The starting design was a 126-residue nanobody modelled against a bacterial NlpC/P60 domain-containing protein, where it lay across the end of a helix, neighbouring strands and the C-terminal tail.

Target sequence: MGIETGANCQNFAYELLRHFGRQVPYFRSSNLWDDTEHTITVDQYQPLDLLLFSPTHNAWGAHVAVHVGNDRAIHLSRRVGLAAVWPLAQFAEYPQYRVLLGGKRALFTNSDRSF

Starting nanobody: EVQLVESGGGVVQPGGSLRLSCAASGFTINNYAMHWVRQAPGKGPEWVSVISNDINIALYADSVKGRFTISRDNSKNTLYLQMNSLRPEDTALYYCARTNFSTKLTGPGGFSYDYSSQGTLVTVSS

The predicted pose of the binder on its target:
């Protein structure tokens, strides 16, 4: 795996998107949720949409995963200590992930990867 | 000059398999996310699959998940699409495309492409 995961889930997600040519600033989760400049909010998910999970309807501290199609998402899993792919329904089994706030779709490519 | 040249299309019965190839020149294929896109007769382009640059993470449209596999061989600078369990609705012109890393996302599947191949016809009929 060539992804540098750092210490937190949202930066893992942003780094993964860069490998597909999508650029999102390294927002904290609440700033990602509130953003309208680099992303749009979506409720019908496509591959590479960022999904936010929280114990409440508040985006502060929300867990960020990347939709990979077929109702599955990849995320930095505390249980495994590595990236994991879970069905979306599996997140709801954990109190910290019970509320799926929605999705954010990147609007821009990663120009630093052009050749 | 960037070029993408595909091959491997043909006629196959339902349930059959085909492998498409897309040979790249003028750039290193591993430095880009690479896609397969298809266009059925009388329809608009439909994104099929992407493989990420470098880390080999592959994503698929729901309609082909579990049946199609995207891959690349960096030593041959070539992208592949292995298509199994083919169905009549998979009949289409298939082409490969390179992600444009420098513009807004505007193409099929929400991706931006800067170069594409001409396409190879896949016909699935009994």
């Amino acid at each position: 795996m060539g992804i540098e995961t750092g210490a937190n889930c949202q930066n893992f997600a942003y780094e993964l998107l860069r490998h597909f040519g999508r650029q999102v600033p390294y927002f904290r989760s609440s700033n990602l949720w509130d953003d309208t400049e680099h992303t749009i909010t979506v409720d019908q998910y496509q591959p590479l949409d960022l999904l936010l999970f929280s114990p409440t309807h508040n985006a502060w501290g929300a867990h960020v995963a990347v939709h990979v199609g077929n109702d599955r998402a990849i995320h930095l899993s505390r249980r495994v200590g590595l990236a994991a792919v879970w069905p979306l329904a599996q997140f709801a089994e954990y109190p910290q992930y019970r509320v799926l706030l929605g999705g954010k779709r990147a609007l821009f490519t990663n120009s630093d990867r052009s050749f | 000059e960037v070029q993408l040249v595909e091959s491997g299309g043909g006629v196959v019965q339902p349930g059959g398999s085909l492998r498409l190839s897309c040979a790249a020149s003028g750039f290193t294929i591993n430095n880009y996310a690479m896609h397969w896109v298809r266009q059925a007769p009388g329809k608009g382009p439909e994104w099929v699959s992407v493989i990420s640059n470098d880390i080999n993470i592959a994503l698929y449209a729901d309609s082909v998940k579990g049946r199609f596999t995207i891959s690349r061989d960096n030593s041959k600078n070539t992208l592949y699409l292995q298509m199994n369990s083919l169905r009549p609705e998979d009949t289409a012109l298939y082409y490969c495309a390179r992600t444009n890393f420098s513009t807004k996302l505007t193409g099929p599947g929400g991706f931006s492409y800067d170069y594409s191949s001409q396409g190879t016809l896949v016909t699935v009929s009994s």

Residues are numbered sequentially along each chain, not by an antibody scheme. The nanobody's A33, V50, S52, N53, I55, I57 and L59 gathered around H19 and F20 of the target helix, while its long third binding loop, CDR3, met target R22 and the stretch from A106 onward. All structures were computed, and changes in binding were judged from those predictions rather than from experiments. Each mutant was built on and compared with the best design so far, called the template.

The first mutant carried S52M, at a serine resting against target H19 and F20. This was predicted to weaken binding severely. The mutant could not be placed reliably on the target, possibly because methionine needed more room than the helix allowed.

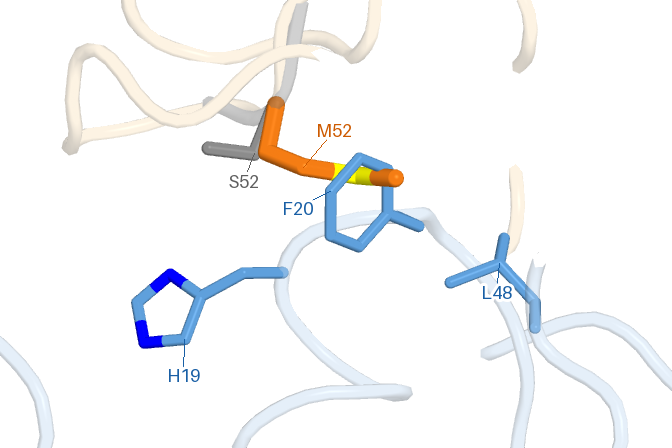
S52M laid onto the template's pose near target H19, F20 and L48, with the old side chain gray, the new one orange and target residues blue. Each close-up shows one of several predicted models, with close polar atoms joined by dashes; the description keeps to bonds found in a majority of the models.

L59I altered a leucine that lay on a hydrophobic patch formed by target F20, P47, L48 and V68. The replacement was predicted to strengthen binding, and the mutant became the template. Isoleucine touched the same residues, so the contacts did not explain the gain, although its different branching may have fitted the patch better.

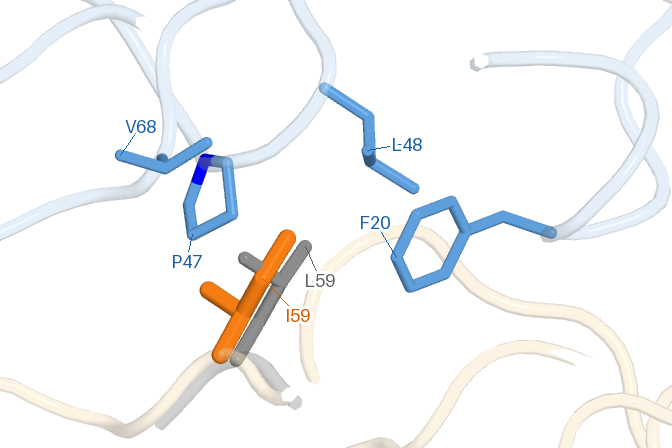
L59I among target F20, P47, L48 and V68.

D54Q and K104H together changed residues that only grazed target H19 and L107, respectively. Predicted binding stayed about the same, and the template was retained. Q54 settled against H19, while H104 remained at the fringe of L107, suggesting that neither offered much of an advantage.

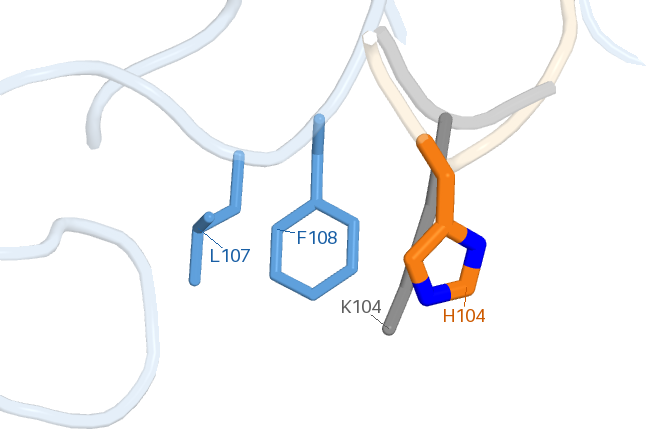
K104H beside target L107 and F108.

The next mutant combined F101G and F111E. In the template, F101 touched target G21 and made backbone-mediated hydrogen bonds with T109 and S111, while F111 lay against target L48. The pair was predicted to leave binding essentially unchanged. G101 kept only a faint contact with G21, but E111 formed a salt bridge with target R22. That charge pairing may have offset the lost packing, or neither ring may have contributed much.

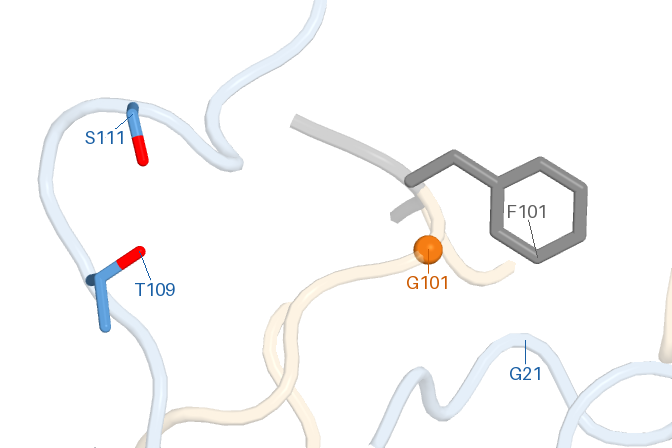
F101G with target G21, T109 and S111.

N53A shortened an asparagine that both leaned on target H19 and hydrogen-bonded to it. No appreciable change in binding was predicted, and N53 was kept. Alanine preserved the packing and the bond between the two backbones, which implied that the side-chain amide was dispensable in this template.

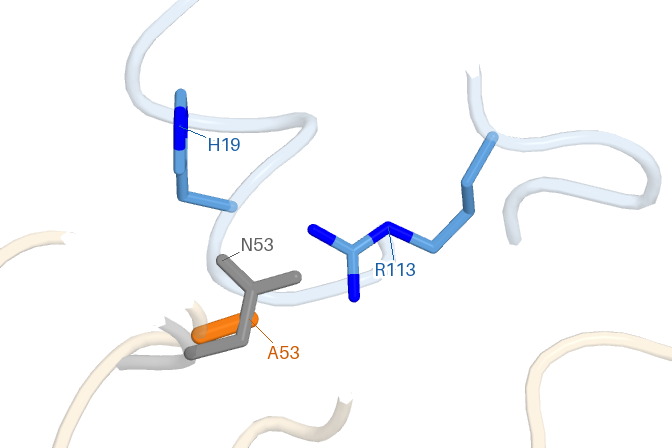
N53A with target H19 and R113.

S102G removed a CDR3 side chain that had only brushed target T109 and S111. Binding was predicted to strengthen, and the glycine was carried forward. The G102 backbone now hydrogen-bonded to target T109 and N110. Nearby, nanobody T103 and L105 gained backbone-to-backbone bonds with target T109 and L107, respectively, and L105 also picked up contact with A106. Glycine's conformational freedom probably let the loop lie more closely along the tail.

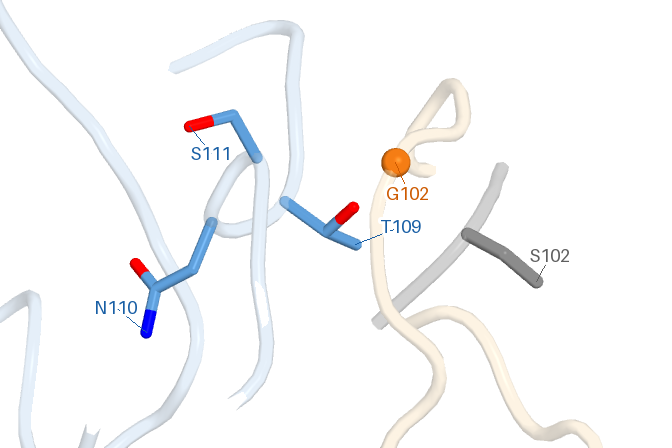
S102G alongside target T109, N110 and S111.

D54R and K104R introduced arginine in place of an aspartate just within reach of target H19 and a lysine resting on target F108. Together they were predicted to strengthen binding, and both entered the template. R54 hydrogen-bonded to the backbone of target F115, R104 stayed on F108, and nanobody R98 came close to the similarly charged target R113. The new hold on the end of the tail was a plausible cause, but neither replacement was tested alone.

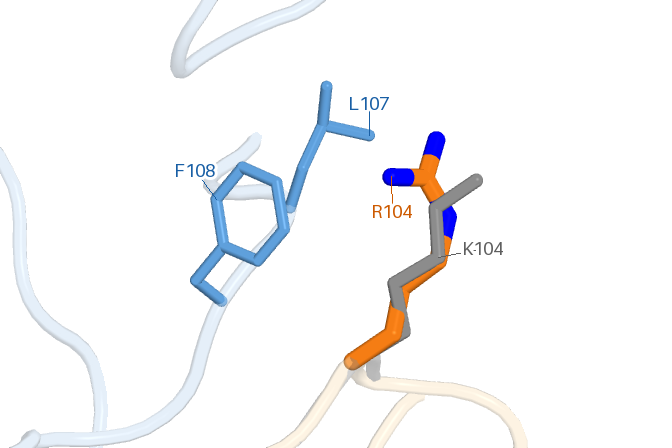
K104R next to target L107 and F108.

F101N put a small polar group where the ring now lay against target N110, D112 and R113. The prediction was weaker binding, so phenylalanine stayed. N101 kept those neighbours and even added a hydrogen bond to the backbone of D112, leaving no obvious explanation in the contacts. One possibility was that the bond did not repay the cost of removing water from the amide.

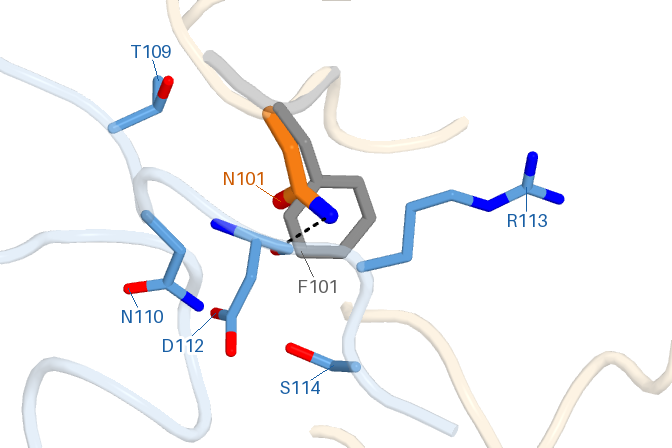
F101N with target T109, N110, D112, R113 and S114.

F101L exchanged the same ring, with the same partners, for an aliphatic side chain. Predicted binding held roughly level, and the template stood. Leucine touched target N110 and R113, while nanobody R54 gained packing against F115 and nanobody N100 a backbone hydrogen bond to T109. An aromatic ring therefore seemed unnecessary here.

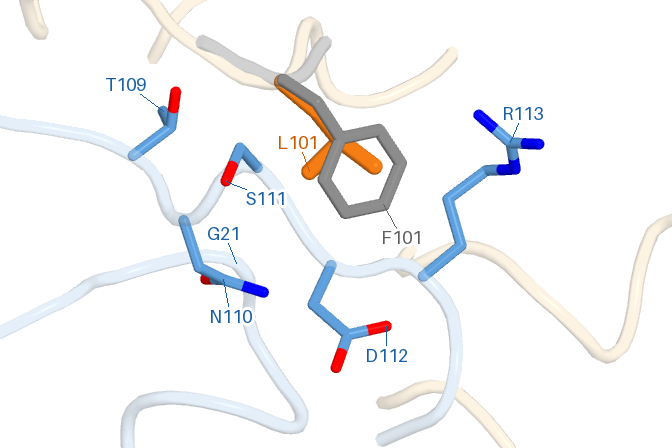
F101L with target G21 and the stretch from T109 to R113.

I55W and R104F placed aromatic side chains at positions that contacted target H19 and F108, respectively. This mutant was predicted to weaken binding greatly and was set aside. W55 reached target F12 and L16 and both touched and hydrogen-bonded to H19, while F104 remained on F108. The added contacts did not account for the loss, which might have come from excess bulk beside the helix, the missing arginine, or both.

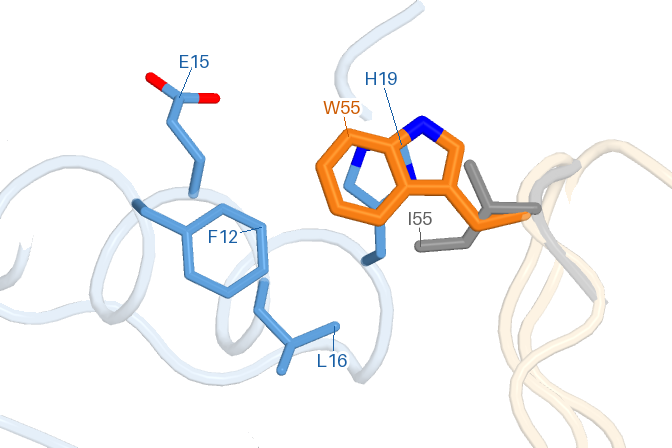
I55W near target F12, E15, L16 and H19.

A33G removed a methyl group that sat against target F20, and the accompanying R98Q removed the positive charge near target R113. Binding was predicted to weaken, and neither replacement was kept. G33 lost F20 and only skimmed target H19, while Q98 hardly reached R113. A gap beside the F20 ring was a likely cause, though this mutant alone could not separate the two effects.

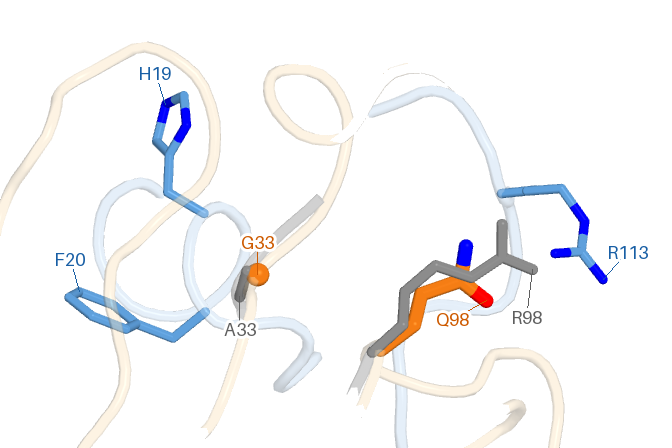
A33G and R98Q with target H19, F20 and R113.

L105P replaced a leucine that nestled among target R22, A106, L107, F108 and T109 and shared a backbone hydrogen bond with L107. A sharp weakening of binding was predicted, so the template was unchanged. Proline made only glancing contact with A106, L107 and T109, and nanobody R98 was no longer close to target R113. Because proline lacks both leucine's reach and a backbone NH, lost packing or lost hydrogen bonding could have been responsible.

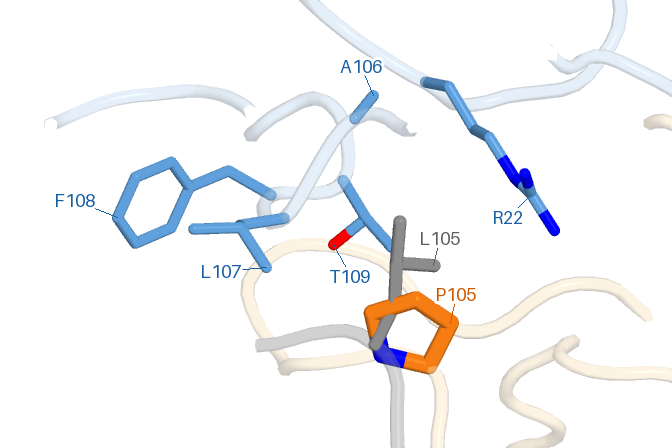
L105P among target R22, A106, L107, F108 and T109.

L105A trimmed that same leucine, between target R22 and the tail, to a methyl group. It too was predicted to weaken binding greatly, and leucine was retained. A105 merely grazed T109, and the bond to L107 disappeared even though alanine has a backbone NH. The leucine side chain thus appeared to anchor the loop and position its backbone.

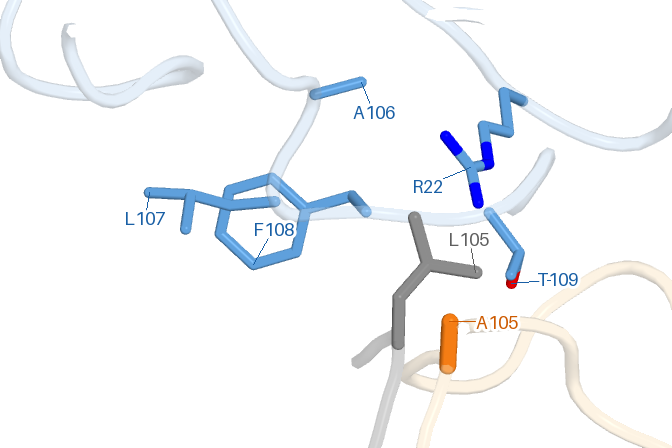
L105A with target R22 and the stretch from A106 to T109.

I55Q and R98Y changed the isoleucine lying on target H19 and the arginine near target R113. Predicted binding weakened drastically, and the mutant was dropped. No dependable arrangement of the complex emerged, so new contacts could not be assigned. Both mutants lacking I55 had now fared badly, consistent with a preference for a compact hydrophobic residue there, although each carried a second replacement.

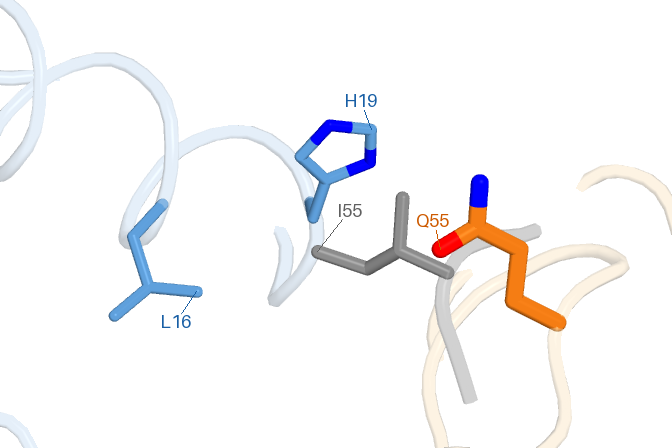
I55Q beside target L16 and H19.

R98Q on its own neutralised the nanobody's charge next to target R113. It was predicted to make little difference to binding and was not adopted. Q98 had no consistent contact with the target, and the nearby like charges had apparently cost little. This pointed to A33G as the probable source of the loss when the two were combined.

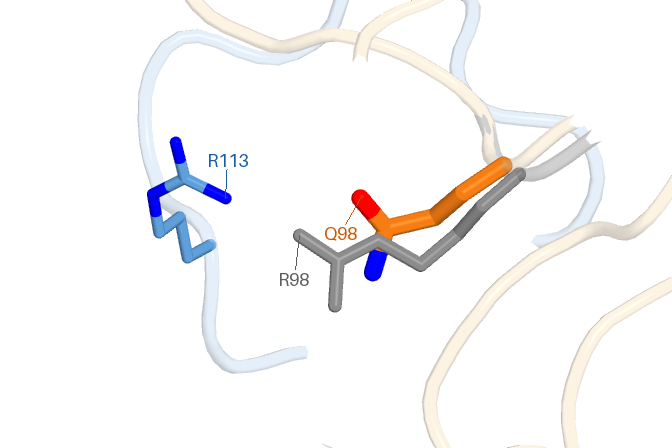
R98Q with target R113.

The best design overall carried D54R, L59I, S102G and K104R, and it was predicted to bind far more strongly than the starting nanobody.

Final nanobody: EVQLVESGGGVVQPGGSLRLSCAASGFTINNYAMHWVRQAPGKGPEWVSVISNRINIAIYADSVKGRFTISRDNSKNTLYLQMNSLRPEDTALYYCARTNFGTRLTGPGGFSYDYSSQGTLVTVSS

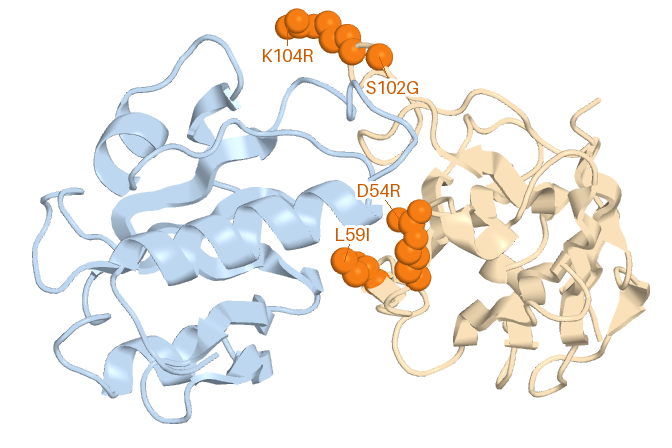
The final complex, with the target pale blue, the nanobody pale orange and the side chains that differ from the start shown as orange spheres.

Taken together, the predictions favoured a binder that gripped two regions of this target. Around target H19 and F20, they favoured closely fitting nanobody side chains: alanine rather than glycine at 33, a small residue at 52, isoleucine at 59 and, less certainly, isoleucine at 55. Along the target's tail, they favoured leucine at 105 as a hydrophobic anchor and glycine at 102 to permit backbone pairing, with arginines at 54 and 104 supported only as a pair. Nanobody positions 53, 98, 101 and 111 tolerated some change, though 111 was varied only alongside 101. The clearest choices to avoid were methionine at 52 and alanine or proline at 105, followed by asparagine at 101, and the combinations of I55W with R104F and I55Q with R98Y were also strongly disfavoured.